# Substitutions in an antibody Fv modeled against AGAP004197-PA-like protein

The target was the AGAP004197-PA-like protein from Protostomia.

Target sequence: MLHRKADIALIGLAVMGQNLILNMDSKGFVVCAYNRTVDKVTHFLENEAKGTNIIGASSLQDMVNKLKKPRKIMMLVKGKRNVGQHVRAGSIGP

Starting Fv, numbered sequentially along each chain: VH: EVQLVESGGDLVKPGGSLKLSCAASRFTFSDYFMSWVRQTPDKRLEWVATILKSGIYKYYPDSVKGRFTISRDNAKNTLYLQMSSLRSEDTAMYYCARKDYTGLPYWGQGTSVTVSS VL: DVVMTQTPLSLPVSLGDQASISCRSSQSVADDEGTNYLHWYLQKPGQSPKVLMYKASNRFSGVSDRFSGSGSGTDFTLKISRVEAEDLGVYFCSQDLQLPFTFGAGTKLELK

Predicted complex (target, then binder):
């Protein structure tokens, strides 16, 4: 955990996001979790993700810094029934 | 009632290092997130670090990231702040505080750090 | 970073006055459920800060009902209905919605 860069980052820690992150972790991926509301990240890490290799990010920039290249970022949109995933290559510079 | 006692503040030269301690008692230390907050000479408060219950997850503002390390020993009920590459702008009263959903409800009395040539 | 701006920076009062302190944030400090991650602290002379109000409007345990908090999103107010000597000191607002956690510059409540 402490010295391994993440394979993918996921933004959004509602139930669907949490379940996806936990499923990816169980298959051996190192997942970086981020949410603007920091309580969602810290609660997740200390409870649902306890004992996993999941890492948390403190900001979008921190998240990018923790990702392997090419950067893979998934964003789960809150609100309407959006089961789609947004996978974007992270930018090193912007 | 909750008790937090900081120690280890000192006068150090720029570039120096210092380790602060915070002894916690009268609550189950391992059940709480802990933070360091500093008050600079102009009386402004600045968040410095937060550590989660297990000690694995740690968070810092950019102003101290890479220079300061927060840690905890849950068996000894002690919170630490290892400071390195100290600068004059790190001069402050350093408080340890217990963090929960109400913010920072309990603070220690502080330990003074002065970074000066 | 979320900048917290308090006004006024100094608030001279007479005992028994009503006092009102403003805290404005550069970005919303509310989460997607409308919860305001805005807290108020009082630092009395010679003491460390202590939490007074949390989540904008909730009094911490033991805090007098003379204190009330209001506001949402970016604009918050702390009111003291009748100032007593024990209320004197510096009031800070803070947000812990997002990192880095930030504080206002403080409002000094002092006797005229």
């Amino acid at each position: 955990m402490l010295h391994r860069k993440a394979d993918i980052a996921l933004i959004g820690l509602a139930v669907m996001g949490q379940n996806l992150i936990l499923n990816m972790d169980s298959k051996g991926f190192v997942v970086c979790a981020y949410n603007r509301t920091v309580d969602k990240v810290t609660h997740f890490l200390e409870n649902e993700a306890k004992g996993t290799n999941i890492i948390g990010a403190s900001s979008l920039q921190d998240m990018v810094n923790k990702l392997k290249k090419p950067r893979k970022i998934m964003m789960l949109v809150k609100g309407k029934r959006n089961v789609g995933q947004h996978v974007r290559a992270g930018s090193i510079g912007p | 009632e909750v008790q937090l006692v900081e120690s280890g503040g000192d006068l150090v030269k720029p570039g120096g290092s210092l380790k602060l301690s915070c002894a916690a008692s009268r609550f189950t230390f391992s059940d709480y997130f802990m933070s360091w907050v500093r008050q600079t000479p102009d009386k402004r408060l600045e968040w410095v670090a937060t550590i989660l219950k297990s000690g694995i997850y740690k968070y810092y503002p950019d102003s101290v990231k890479g220079r300061f390390t927060i840690s905890r020993d849950n068996a000894k009920n002690t919170l630490y702040l290892q400071m390195s590459s100290l600068r004059s702008e790190d001069t402050a009263m350093y408080y340890c505080a217990r963090k929960d959903y109400t913010g920072l409800p309990y603070w220690g009395q502080g330990t003074s750090v002065t970074v000066s040539s | 970073d979320v900048v917290m701006t308090q006004t006024p920076l100094s608030l001279p009062v007479s005992l028994g006055d009503q006092a009102s302190i403003s805290c404005r944030s550069s970005q919303s400090v509310a989460d997607d459920e409308g919860t305001n991650y805005l807290h108020w602290y009082l630092q009395k002379p010679g003491q460390s800060p202590k939490v007074l109000m949390y989540k904008a409007s909730n009094r911490f345990s033991g805090v007098s009902d003379r204190f009330s908090g209001s506001g949402s999103g970016t604009d918050f107010t702390l009111k003291i209905s009748r100032v007593e000597a024990e209320d004197l000191g510096v009031y800070f607002c803070s947000q812990d919605l997002q990192l880095p956690f930030t504080f206002g510059a403080g409002t000094k409540l002092e006797l005229k």

All structures and outcomes were computational predictions, and none was tested experimentally.

## 1. Heavy K53G and light D32L

Introducing heavy K53G and light D32L greatly lowered predicted affinity. The heavy K53 backbone had hydrogen-bonded to target E46, and light D32 had rested against target K78. The variant could not be placed reliably on the target. A more flexible loop or the loss of an acid near lysine may have been responsible, and the starting design remained the parent sequence.

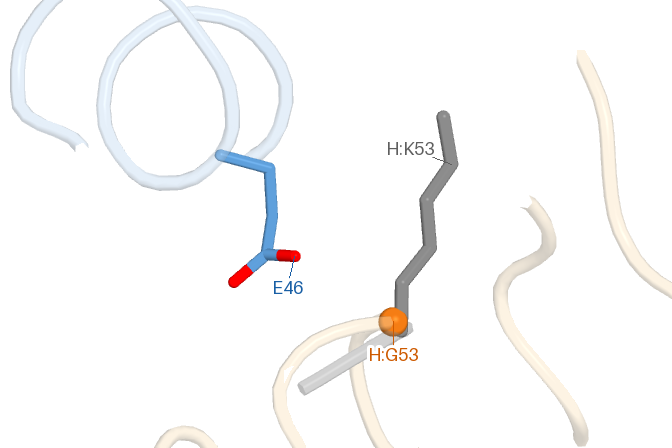
Heavy K53G near target E46, with the old side chain in gray, the new residue in orange and the target in blue. Each close-up shows one of several predicted models, with close polar atoms joined by dashes; the text goes by what most predictions agree on, which may be fewer bonds.

## 2. Heavy L52K and light Y37H

Heavy L52K with light Y37H made predicted binding much weaker. Heavy L52 had lain against target T42 and E46, and light Y37 against target D39. No dependable binding mode emerged, and the pair was discarded. Burying a charge or shrinking the aromatic ring could each have been costly.

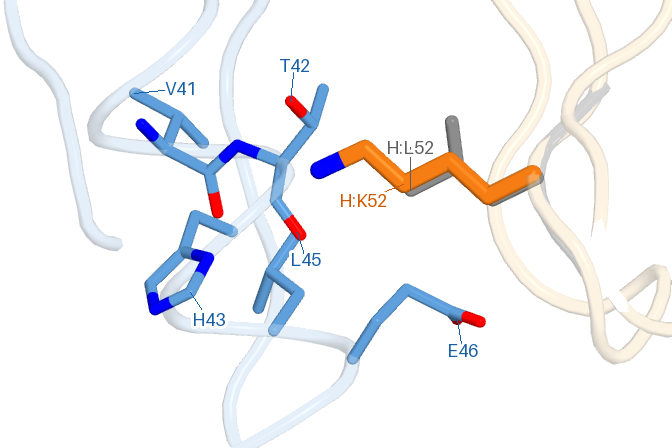
Heavy L52K, overlaid on the parent pose, with target V41, T42, H43, L45 and E46.

## 3. Heavy L52I and Y57S

Versus the parent sequence, the heavy L52I and Y57S variant was predicted to be a far weaker binder. Isoleucine moved the side-chain branch beside target T42 and E46, while serine removed the ring that had covered target L45. Either may have spoiled the fit, but the modeled complex was too uncertain to tell. Neither was kept.

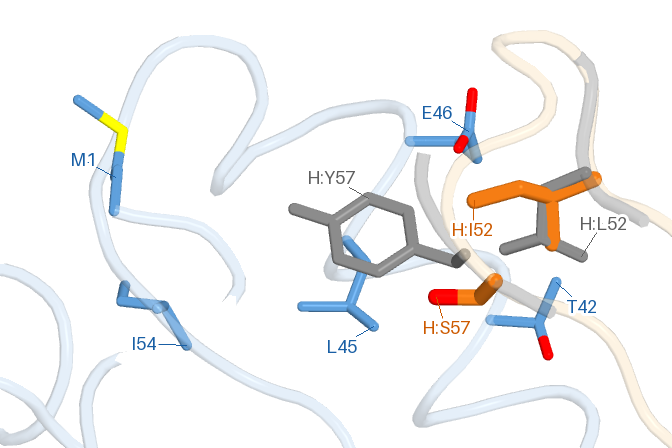
Heavy L52I and Y57S with target M1, T42, L45, E46 and I54.

## 4. Light S28T

Light S28T was modeled and appeared to leave binding essentially unaffected. Serine had only grazed target R36, whereas threonine formed a backbone hydrogen bond with it. Such a bond requires no particular side chain and brought no evident benefit here, so serine stayed.

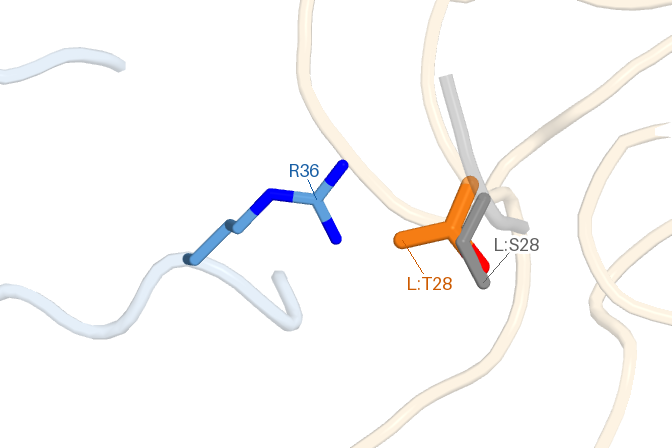
Light S28T beside target R36.

## 5. Heavy I56L and Y59K

Introducing heavy I56L and Y59K sharply lowered predicted affinity. Heavy I56 had made no consistent target contact, while heavy Y59 had leaned on target T42 and S58. The variant had no well-defined placement and was dropped. Exchanging a contacting ring for a flexible, charged chain seemed the likelier cause, although it was not tested alone.

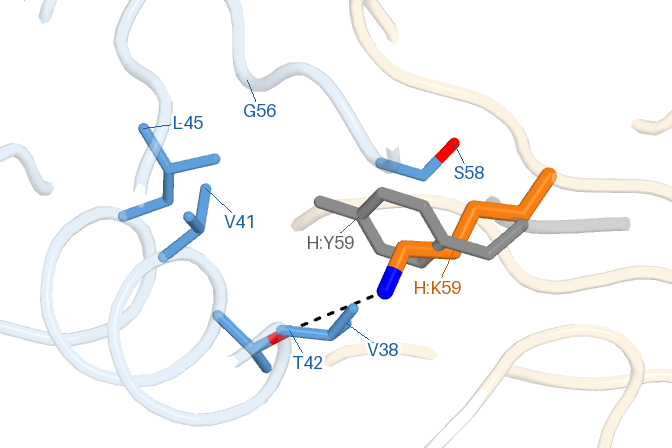
Heavy Y59K with target V38, V41, T42, L45, G56 and S58.

## 6. Heavy I56V and Y57I

Heavy I56V with Y57I made little difference to predicted binding. Heavy V56 stayed out of the interface, and heavy I57 preserved the contact with target L45, suggesting that an aliphatic side chain could stand in for the ring. The backbone hydrogen bond from heavy K53 to target E46 was lost. The parent sequence was retained.

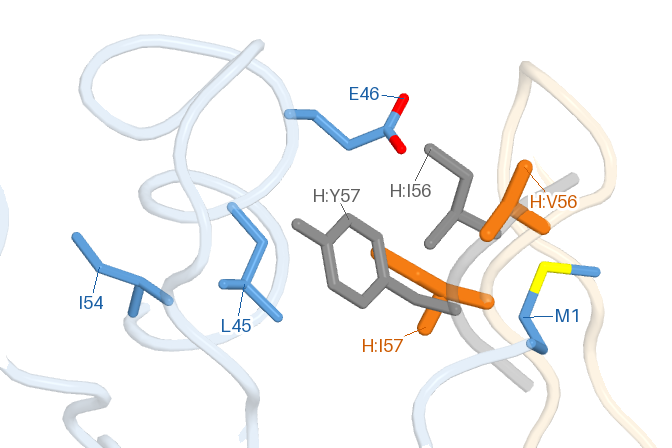
Heavy Y57I and I56V with target M1, L45, E46 and I54.

## 7. Light Y37N and Q98W

Relative to the parent sequence, the light Y37N and Q98W variant was expected to bind far more weakly. Light Y37 had contacted target D39, and light Q98 had both touched and hydrogen-bonded to target R36. Asparagine offers less surface, and bulky tryptophan lacks glutamine's hydrogen-bond acceptor. Without a credible complex, these explanations remained tentative, and the pair was rejected.

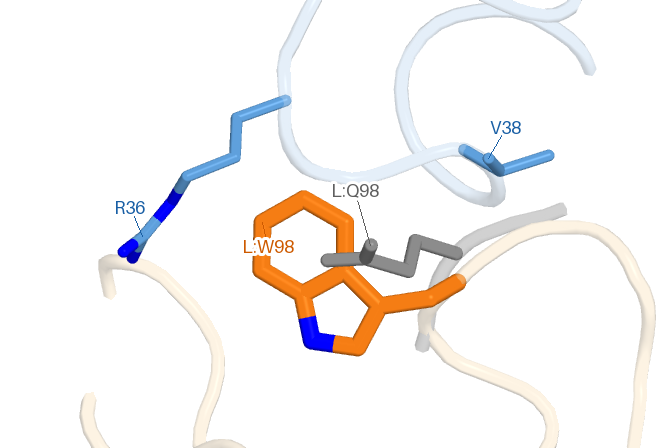
Light Q98W with target R36 and V38.

## 8. Heavy K99R and light L97I

Heavy K99R and light L97I were modeled together and appeared to enhance binding. Heavy K99 had lacked a stable partner, but arginine formed a salt bridge with target D39, plausibly through its longer reach. Light I97 kept the contact with target T37 and the backbone hydrogen bond with V38, and also met R36. Light A30 lost its backbone bond to target R36. Both substitutions entered the parent sequence.

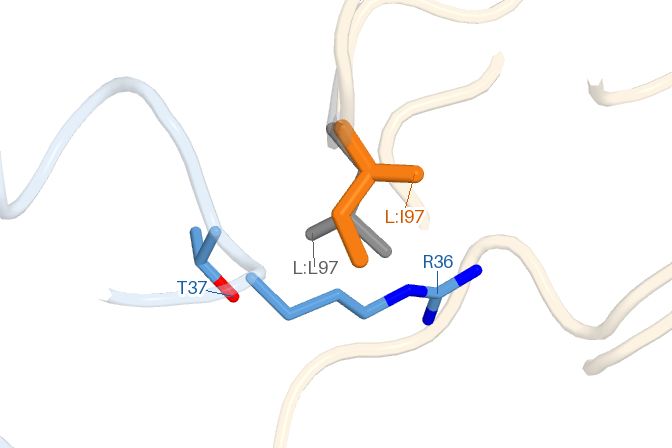
Light L97I with target R36 and T37.

## 9. Light S28W and L99Y

Introducing light S28W and L99Y kept predicted affinity about level. Light W28 made the backbone hydrogen bond to target R36 that serine now also made, and light Y99 sat against target V38 and S58 as leucine had. Both sites seemed to have room for a ring, but neither substitution was adopted.

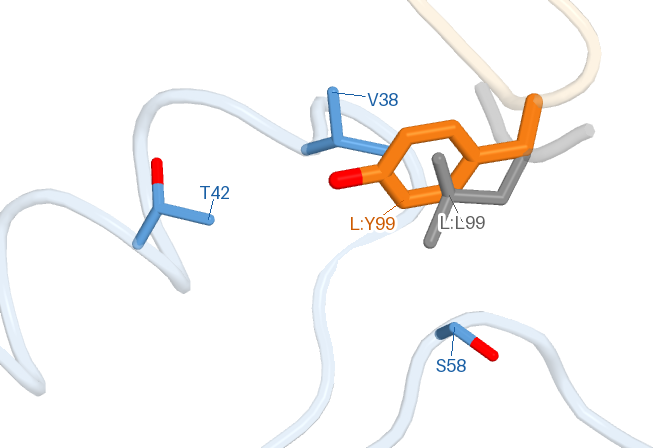
Light L99Y with target V38, T42 and S58.

## 10. Heavy Y57N and light Y37G

Heavy Y57N with light Y37G made computed binding far weaker. The heavy tyrosine had covered target L45, and the light tyrosine target T37 and D39. The variant found no reliable orientation and was set aside. Polar asparagine and glycine, which has no side chain, probably could not replace those broad surfaces.

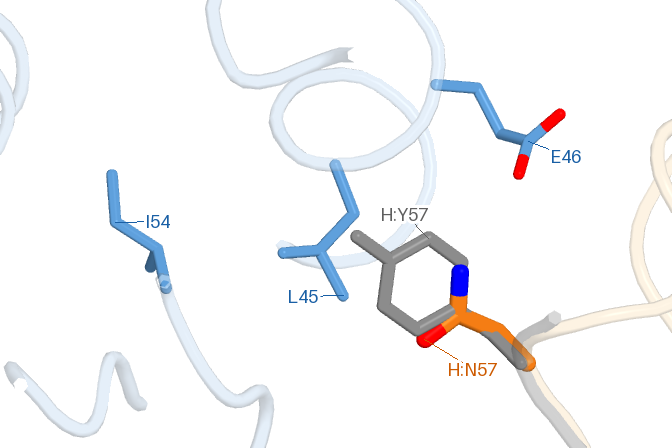
Heavy Y57N with target L45, E46 and I54.

## 11. Light L99R

Versus the parent sequence, the light L99R variant was predicted to be a much weaker binder. Leucine had nestled against target V38 and S58, whereas arginine gave no trustworthy complex. This single substitution suggested that a long, charged side chain was poorly suited to the nonpolar target V38. Leucine was kept.

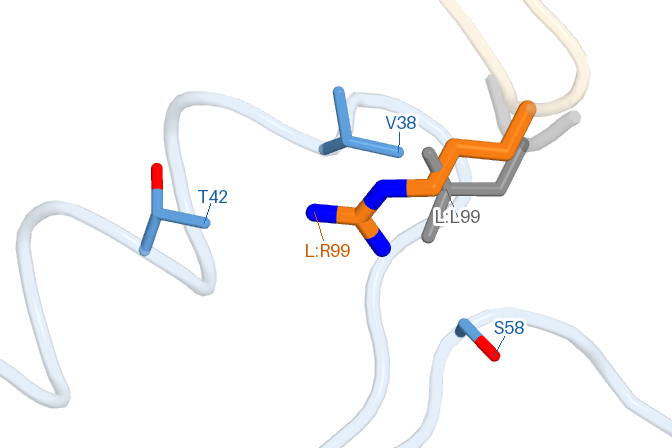
Light L99R with target V38, T42 and S58.

## 12. Light D31E

When modeled, light D31E appeared to leave binding largely unchanged. Aspartate had only skimmed target T37 and K40, while the longer glutamate reached T37 and formed a salt bridge with K40. These added contacts did not explain the neutral outcome, and aspartate remained.

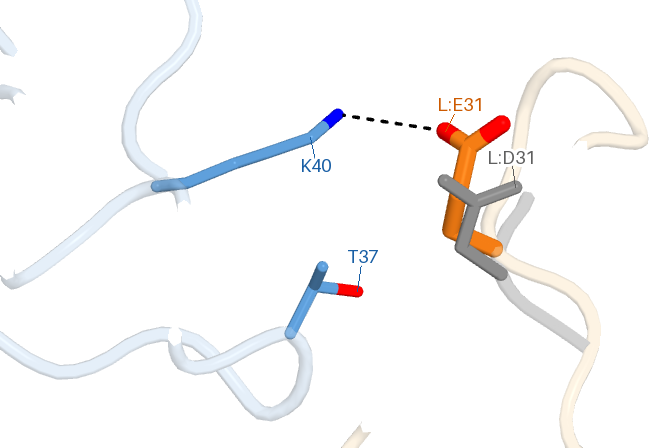
Light D31E with target T37 and K40.

## 13. Light L99F

Introducing light L99F raised predicted affinity. Phenylalanine met the same target residues as leucine, V38 and S58, and its larger nonpolar face may have fitted them better. Tyrosine had given no such gain, perhaps because of its hydroxyl or the accompanying light S28W. Light L99F joined the parent sequence.

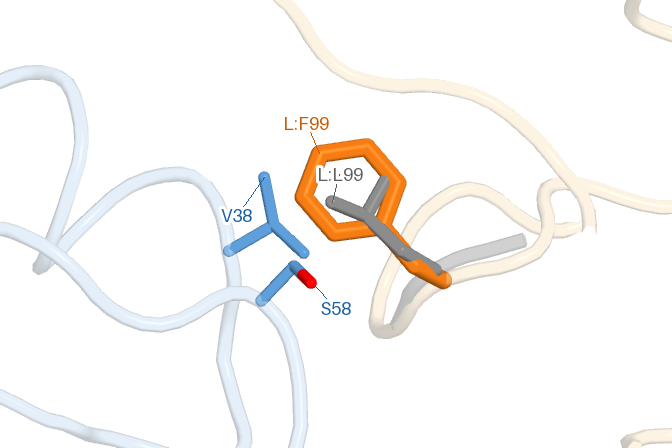
Light L99F with target V38 and S58.

## 14. Heavy S54L and light A30Y

Heavy S54L with light A30Y made predicted binding weaker. Serine had hydrogen-bonded to target E46, whereas leucine merely brushed target E46 and K50. Light position 30 remained marginal to target R36. Light D31 lost a salt bridge it had by then formed with target K40, and light E33 came against that lysine. The lost polar interactions plausibly explained the decline, and the pair was not kept.

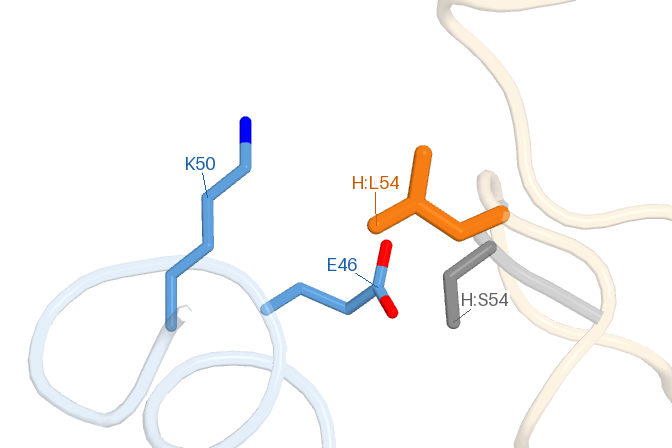
Heavy S54L with target E46 and K50.

## 15. Heavy F33H and light E33D

Compared with the parent sequence, the heavy F33H and light E33D variant was predicted to be the stronger binder. Histidine touched target T42 and E46 more lightly than phenylalanine had, while heavy K53 gained contact with E46. Light E33 had had no lasting partner, but aspartate formed salt bridges with target K40 and K78, as light D32 lost its bridge to K40. The new charge pairing may have helped, though neither substitution was isolated. Both were carried forward.

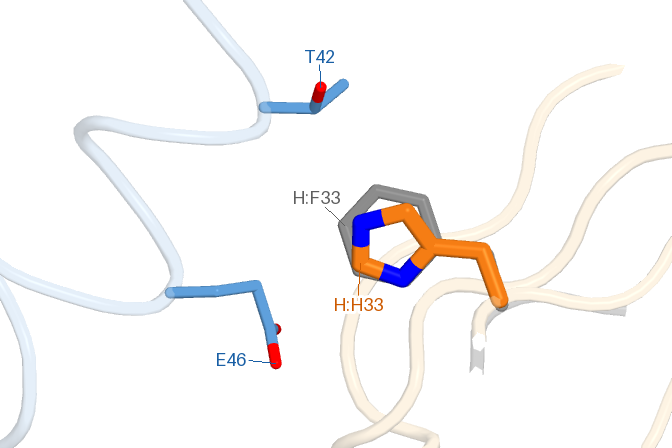
Heavy F33H with target T42 and E46.

## 16. Light F99R and F101Y

Light F99R and F101Y were modeled together and appeared to impair binding severely. Both new residues still met target V38, light R99 hydrogen-bonded to target S58, and heavy H33 gained contact with target T42. The contacts did not account for so large a loss, but it echoed the earlier result for arginine at light 99. The pair was discarded.

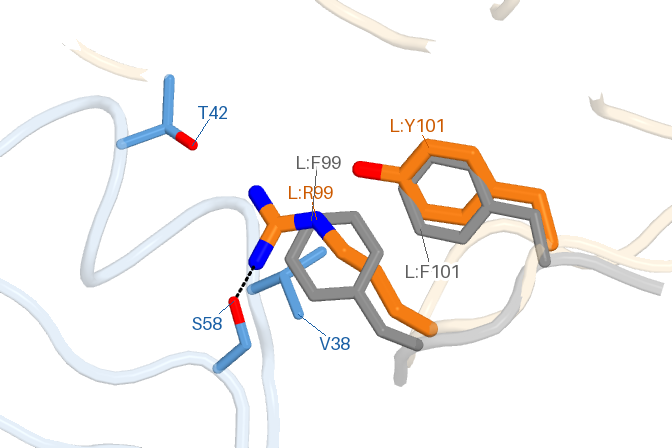
Light F99R and F101Y with target V38, T42 and S58.

## 17. Heavy R99L and light S28Y

Introducing heavy R99L and light S28Y lowered predicted affinity. Leucine gave up the salt bridge to target D39 without a replacement contact, while light Y28 kept the backbone bond to target R36. Since light 28 had tolerated threonine and tryptophan, the lost bridge was the more probable cause. The parent sequence stood.

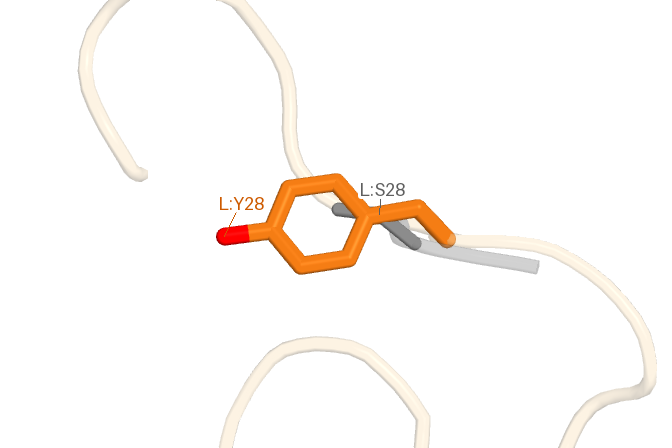
Light S28Y, with no target residue near enough to be drawn.

## The best design

Final sequence: VH: EVQLVESGGDLVKPGGSLKLSCAASRFTFSDYHMSWVRQTPDKRLEWVATILKSGIYKYYPDSVKGRFTISRDNAKNTLYLQMSSLRSEDTAMYYCARRDYTGLPYWGQGTSVTVSS VL: DVVMTQTPLSLPVSLGDQASISCRSSQSVADDDGTNYLHWYLQKPGQSPKVLMYKASNRFSGVSDRFSGSGSGTDFTLKISRVEAEDLGVYFCSQDIQFPFTFGAGTKLELK

The best design carried heavy F33H and K99R with light E33D, L97I and L99F. It was predicted to bind far more strongly than the starting design, and its interface was modeled with moderate confidence.

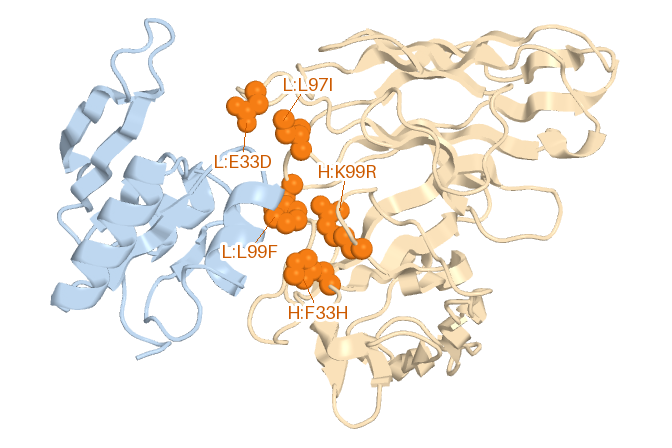
The final complex, with the target in pale blue, the binder in pale orange and the substituted side chains as orange spheres.

## What the predictions favored

The predictions favored nonpolar side chains around target V38, with phenylalanine at light 99 beside the original light F101. Light I97 held target V38 through its backbone, and light Q98 hydrogen-bonded to target R36. Complementary charges also appeared useful, namely arginine at heavy 99 for target D39 and aspartate at light 33 for target K40 and K78, although each arrived with a second substitution.

Along target T42, L45 and E46, the preferred designs kept leucine at heavy 52, a hydrogen-bonding serine at heavy 54 and a sizable hydrophobic surface, tyrosine or isoleucine, at heavy 57. They also retained tyrosines at heavy 59 and light 37, facing target S58 and D39 respectively.

The clearest choice to avoid was arginine at light 99. Paired substitutions also argued against replacing the interface tyrosines with small, polar or charged residues, or disturbing heavy L52, K53 and S54 or light D32 and Q98. An added hydrogen bond or salt bridge did not by itself ensure stronger predicted binding.